# Changing a nanobody at the surface of HypA

A histidine on a helix, next to the edge of a strand, marks this site on hydrogenase maturation factor HypA from Planctomycetota. The binder is a nanobody (VHH). Every structure and binding outcome here is a prediction from modelled interfaces, with nothing measured.

Target sequence: MHEVALVESLLQSVQEHIHDSGVTGQVRRVEVVIGRLSGVVPEAFRFAFEVLSPDVLGPGCELVIREIPAVCRCRQCGAVSELSEMILYCPRCQSDDVLIEGGRDLLLQSIELDEEAESGDPRPGEPD

Starting nanobody: QVQLQESGGGLVQAGGSLRLSCAASGRTFSLGEVGWFRQAPGKEREFVATVNLGSGIIVYADFVKGRFTLSRDNAKNMVYLQMNSLKPEDTAVYYCGALRKGSKRPRRNDMDYWGQGTQVTVSS

Numbering runs sequentially along each chain, without an antibody scheme. All changes are in the nanobody, and HypA residues are marked as the target's. Each mutant is built on, and compared with, the current lead, beginning with the starting design.

## I57Y, V59I, R105P and R108L

Problem: In CDR2, I57 rests against target H17, L108 and I111, and V59 against target I111 and L113. In CDR3, R105 hydrogen-bonds to the target's S21 backbone, while R108 meets target V23 and salt-bridges target E115. Is predicted binding diminished by I57Y, V59I, R105P and R108L together?

Solution: Yes, greatly. No reliable pose emerges. Larger side chains may crowd the hydrophobic patch, and both arginines' polar bonds are forfeited, but these effects cannot be separated.

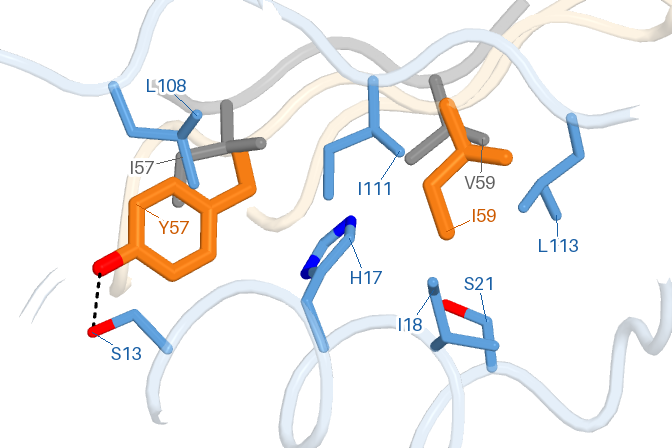
I57Y and V59I near target H17, L108, I111 and L113, with old side chains gray, new ones orange and target residues blue. Dashes in these pictures mark polar contacts in a single prediction; the description keeps to bonds found in a majority of the models.

## S55A, I57L, R105G and R108N

Problem: S55 in CDR2 grazes target H17, while I57, R105 and R108 hold the contacts just described. What is the predicted verdict on S55A, I57L, R105G and R108N?

Solution: Detrimental, with an uncertain pose. Leucine's different branching or the missing arginines could be responsible. The starting design stays.

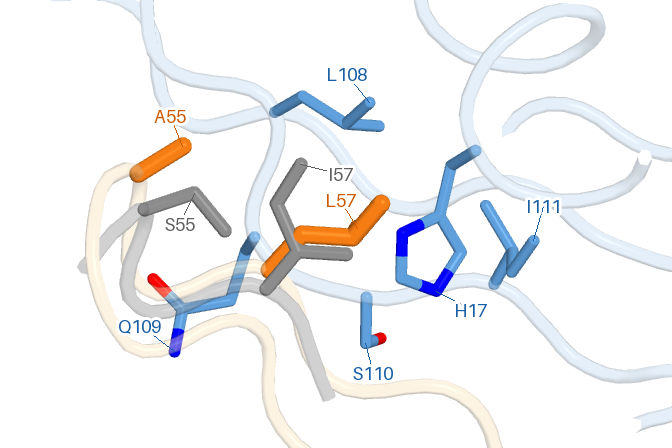
I57L and S55A with target H17 and L108 through I111.

## S55N and D110N

Problem: S55 only brushes target H17, and D110 in CDR3 has no steady partner. Is there any predicted binding penalty from S55N with D110N?

Solution: None; it is a bonus, and this mutant becomes the current lead. The contacts at both positions are unchanged and do not explain it. Removing a negative charge may help near an acidic target surface.

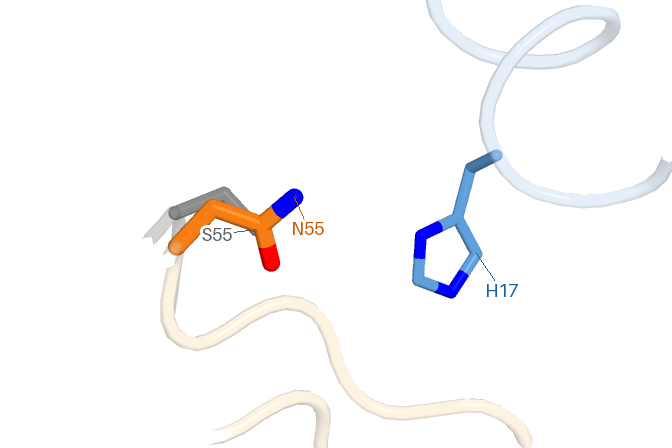
S55N beside target H17.

## V59N and N109Y

Problem: V59 now leans on target L113, and N109 in CDR3 makes no lasting contact. Is V59N with N109Y a predicted gain, a loss or neutral?

Solution: A large loss, with no dependable placement. A polar amide probably suits the leucine poorly, though the tyrosine may contribute.

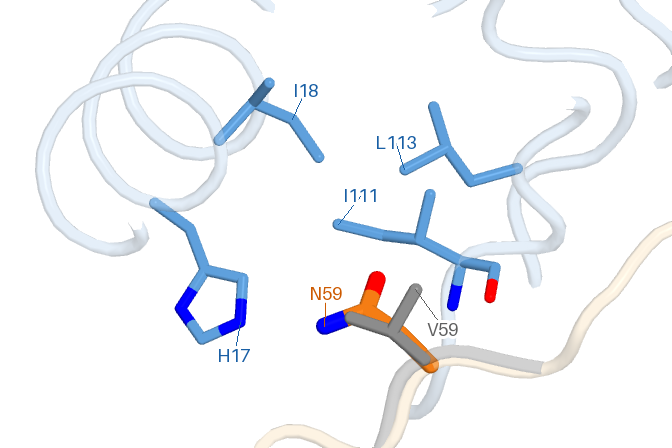
V59N, laid onto the earlier pose, near target H17, I18, I111 and L113.

## N52L, I57Q, V59S and R108N

Problem: N52 in CDR2 touches target H17, and I57 touches target H17, L108 and I111. V59 meets target L113, and R108 target V23. Do N52L, I57Q, V59S and R108N diminish modelled binding?

Solution: Yes, severely, and the pose is unresolved. Making both 57 and 59 polar plausibly weakens the hydrophobic contact, although neither change is isolated.

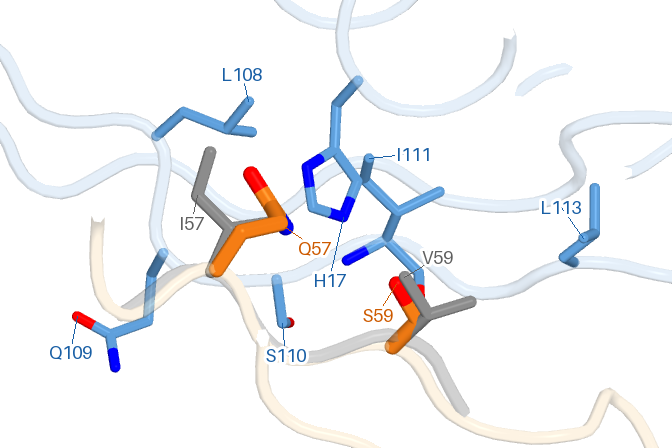
I57Q and V59S, laid onto the earlier pose, near target H17, L108, I111 and L113.

## E33N and I58L

Problem: E33 in CDR1 has no steady partner. I58 in CDR2 pairs its backbone with target Q109 and I111 and lies against target S110. What is the computed verdict on E33N with I58L?

Solution: Beneficial, and both carry forward. L58 keeps those contacts, while N33 hydrogen-bonds to the target's D20 backbone and touches target S21. The pose shifts: framework F37 and F47 reach target V23, framework E46 nears the like-charged target E115, and I57 leaves target I111. A neutral amide probably approaches the aspartate more easily than glutamate does.

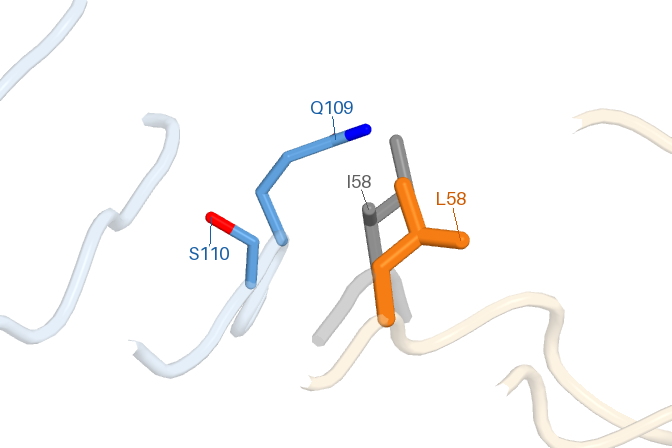
I58L beside target Q109 and S110.

## N33E and N110D

Problem: N33 engages target D20 and S21, and N110 skims target G22. Is any binding penalty expected from N33E with N110D?

Solution: Yes, a heavy one, and no trustworthy pose remains. Restoring both acids suggests repulsion from the acidic target.

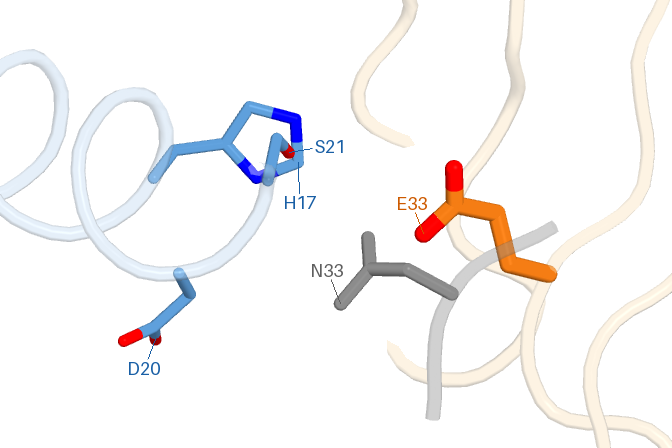
N33E near target H17, D20 and S21.

## V59A and N110P

Problem: V59 sits against target I111 and L113, and N110 lightly touches target G22. Does modelling label V59A with N110P a gain, a loss or neutral?

Solution: A loss. In a shifted pose, P110 rests on target G22, but A59 keeps only target I111. N109 loses a hydrogen bond to target E115, and E46 approaches the like-charged target E116. Alanine may be too small, or proline may distort the loop.

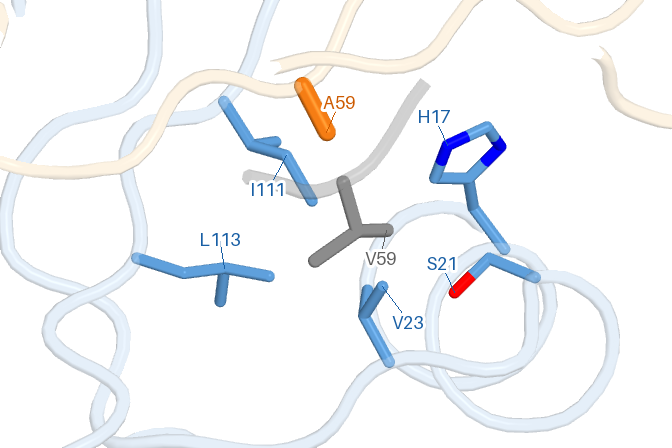
V59A near target H17, S21, V23, I111 and L113.

## N52T, L58F, L99I and N110H

Problem: N52 grazes target H17, and L58 pairs with the target strand and touches its S110. In CDR3, L99 brushes target D20 through G22, and N110 target G22. Is predicted binding diminished by N52T, L58F, L99I and N110H?

Solution: Yes, sharply. T52 and I99 keep their faint contacts, and H110 gains a backbone hydrogen bond with target G22. F58 stays paired but leaves target S110, N33 loses its bond to target D20, framework D62 leaves target E112, and E46 nears target E116. These setbacks may add up.

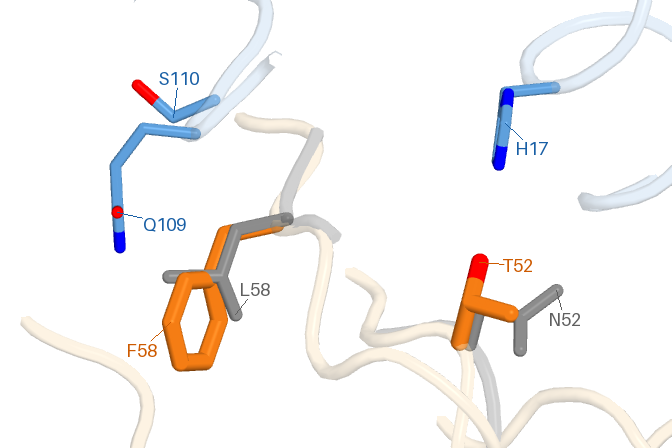
L58F and N52T near target H17, Q109 and S110.

## N33L and R108H

Problem: N33 bonds to target D20 and touches target S21, while R108 now salt-bridges target E115 and D121. What is the predicted verdict on N33L with R108H?

Solution: Detrimental. L33 keeps target S21 but cannot make the hydrogen bond, and H108 merely skims target G22 and E115. F37 leaves target V23, and D62 trades target E112 for target R28. The short, mostly neutral histidine is probably a poor substitute among these acids.

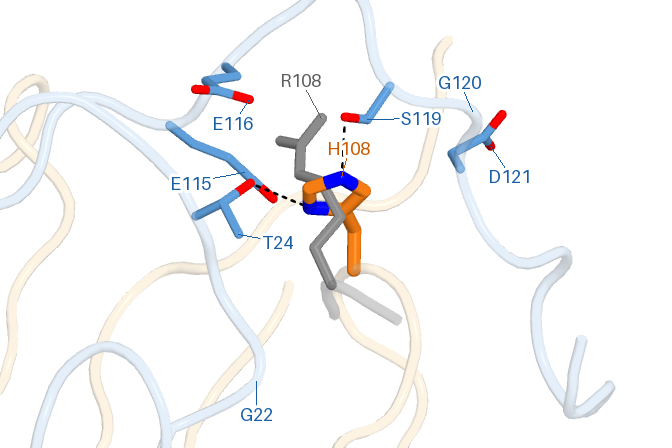
R108H near target G22, E115, E116 and D121.

## N55S

Problem: N55 makes only glancing contact with target H17. Is there any computed binding penalty from N55S?

Solution: None; it is a bonus, and the mutant becomes the current lead. S55 nestles against target H17 and hydrogen-bonds to it, while the pose shifts and N33 loses its bond to target D20. The small hydroxyl seems to fit the histidine better here. This hints that D110N drove the earlier gain alongside S55N, though the background has changed.

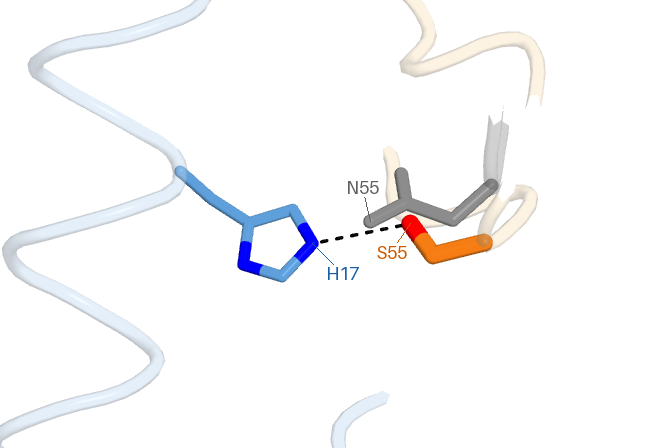
N55S beside target H17.

## V59W

Problem: V59 lies against target I111 and L113. Is V59W a predicted gain, a loss or neutral?

Solution: A large loss, without a credible pose. Tryptophan is probably too bulky for the space between the target's helix and strand. With the other substitutions here, this suggests that size matters as well as hydrophobicity.

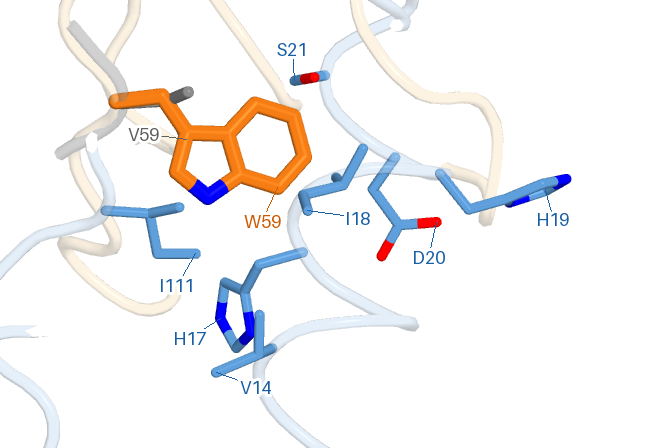
V59W, laid onto the earlier pose, near target V14, H17, I18, S21 and I111.

## N33E and R108V

Problem: N33 touches target S21, and R108 now only brushes target G22, T24 and E118. Do N33E and R108V diminish expected binding?

Solution: Yes, greatly. The pose shifts, V108 meets target V23, and R105 bonds to the target's S21 backbone. E33 hardly reaches target S21, F37 and F47 leave target V23, and F47 loses a backbone bond to target E115. Both changes make the binder more negative, a likely handicap.

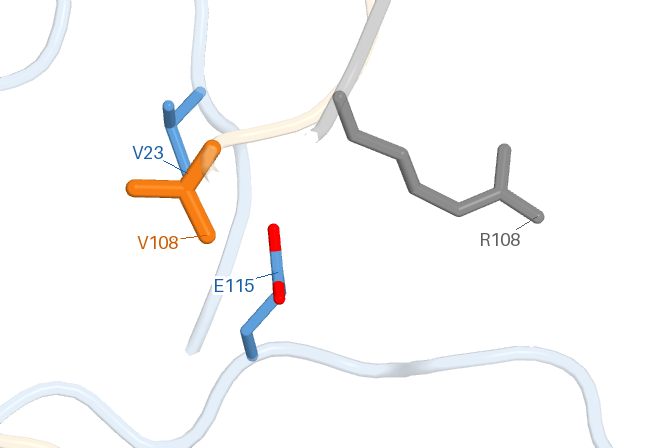
R108V near target V23 and E115, with the old binder laid onto the new pose.

## N33E and M111P

Problem: N33 rests on target S21, which M111 in CDR3 just grazes. What is the modelled verdict on N33E with M111P?

Solution: Strongly detrimental, with no settled pose. Glutamate at 33 again accompanies a large drop, although proline could also disturb CDR3.

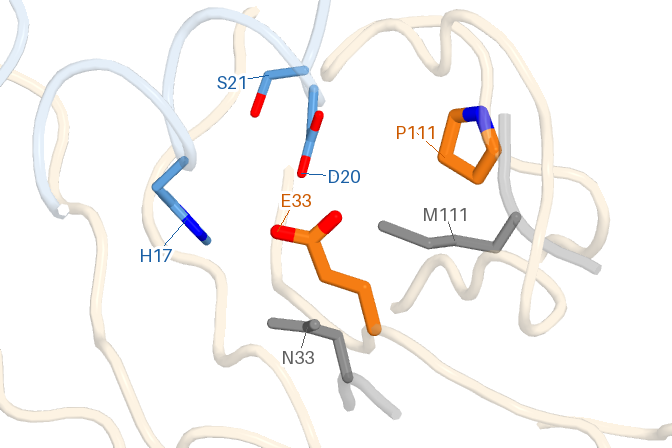
N33E and M111P near target H17, D20 and S21.

## S55N, I57L, L58D and N109P

Problem: S55 bonds to target H17, I57 touches target H17 and L108, and L58 pairs with the target strand. N109 hydrogen-bonds to target G22 and E115. Is any penalty predicted from S55N, I57L, L58D and N109P?

Solution: Yes, a steep one, and the pose is doubtful. S55N undoes a favorable change, aspartate adds negative charge, and proline lacks asparagine's hydrogen-bond donors. Any of these could matter.

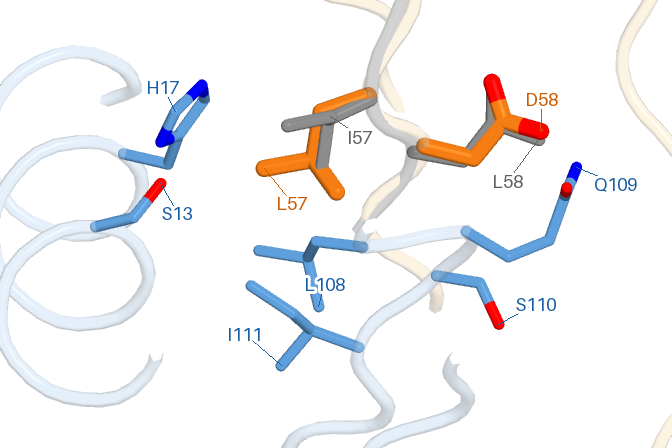
I57L and L58D near target H17 and L108 through I111.

## L99Q and R107K

Problem: L99 lies against target S21, and R107 in CDR3 skims target G22, G125 and E126. Is L99Q with R107K a computed gain, a loss or neutral?

Solution: A large loss, with no reliable placement. Such modest contacts do not readily explain it. Lysine preserves the charge, so leucine's packing or arginine's shape may matter.

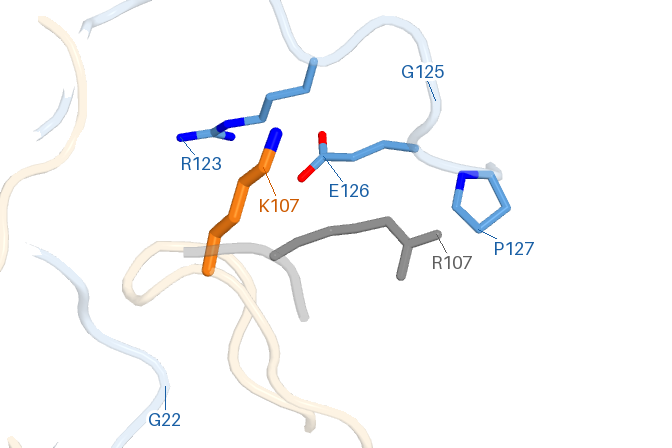
R107K, laid onto the earlier pose, near target G22, G125, E126 and P127.

## F29S, L58P, R100V and M111A

Problem: F29 in CDR1 and R100 in CDR3 have no steady partners, and M111 grazes target S21. L58 pairs with target Q109 and I111 and touches target S110. Is predicted binding diminished by F29S, L58P, R100V and M111A?

Solution: No, it is enhanced, and all four are kept. S29, V100 and A111 make no steady contact. P58 retains target S110 and the backbone bond with target I111, but lacks the amide hydrogen to bond with target Q109. T50 in CDR2 gains target S21 and V59 gains target I18, while F37 leaves target V23. Proline may stiffen CDR2, but no single change can be credited.

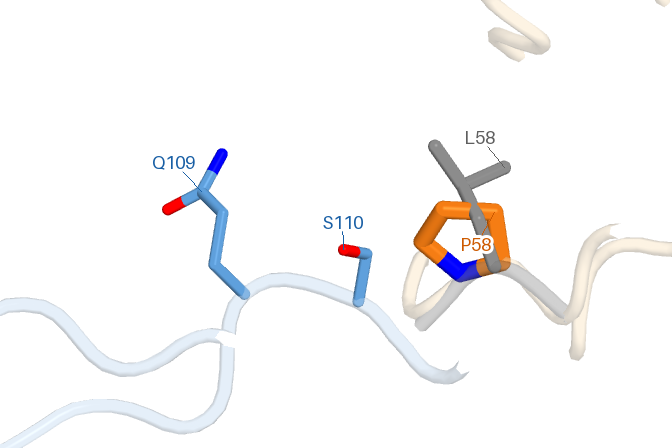
L58P beside target Q109 and S110.

## What this target wants from a binder

That last mutant is the best overall, predicted to bind far better than the start and with a confident interface. It carries F29S, E33N, I58P, R100V, D110N and M111A, with position 55 back to serine.

Final nanobody: QVQLQESGGGLVQAGGSLRLSCAASGRTSSLGNVGWFRQAPGKEREFVATVNLGSGIPVYADFVKGRFTLSRDNAKNMVYLQMNSLKPEDTAVYYCGALVKGSKRPRRNNADYWGQGTQVTVSS

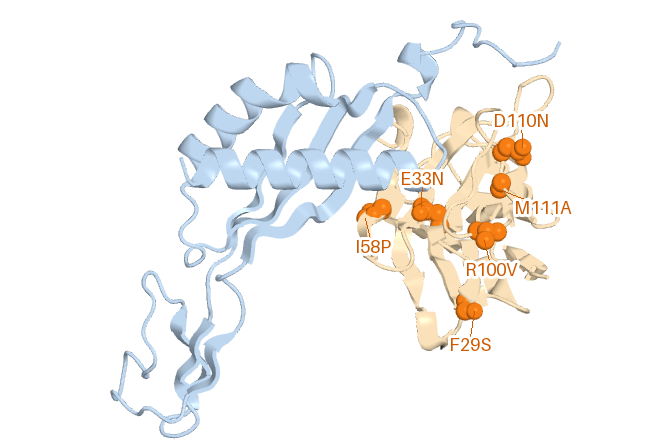
The final complex, with the target pale blue, the binder pale orange and side chains that differ from the start as orange spheres.

The predictions favor a CDR2 edge that pairs with the target strand, using the backbones of P58, Y60 and D62 against target I111 and L113. Position 58 accommodates isoleucine, leucine or proline. Beside it, they favor compact, branched hydrophobic side chains: I57 against target H17 and L108, and V59 against target I18 and I111. Target H17 suits a small hydroxyl at 55, with N52 alongside.

Around the end of the target's helix, F47 covers target V23, while T50 and L99 meet target S21. Toward the acidic tail, the models favor positive or hydrogen-bonding side chains: R108 salt-bridges target E118, N109 bonds to target E115, and R107 holds target P127. Neutral asparagine is preferred at 33 and 110.

The predictions disfavor acids at 33 and 110, bulky, tiny or polar residues at 59, and replacement of I57 or R108. Only N55S and V59W were tested alone, so the other preferences are inferred from changes made together.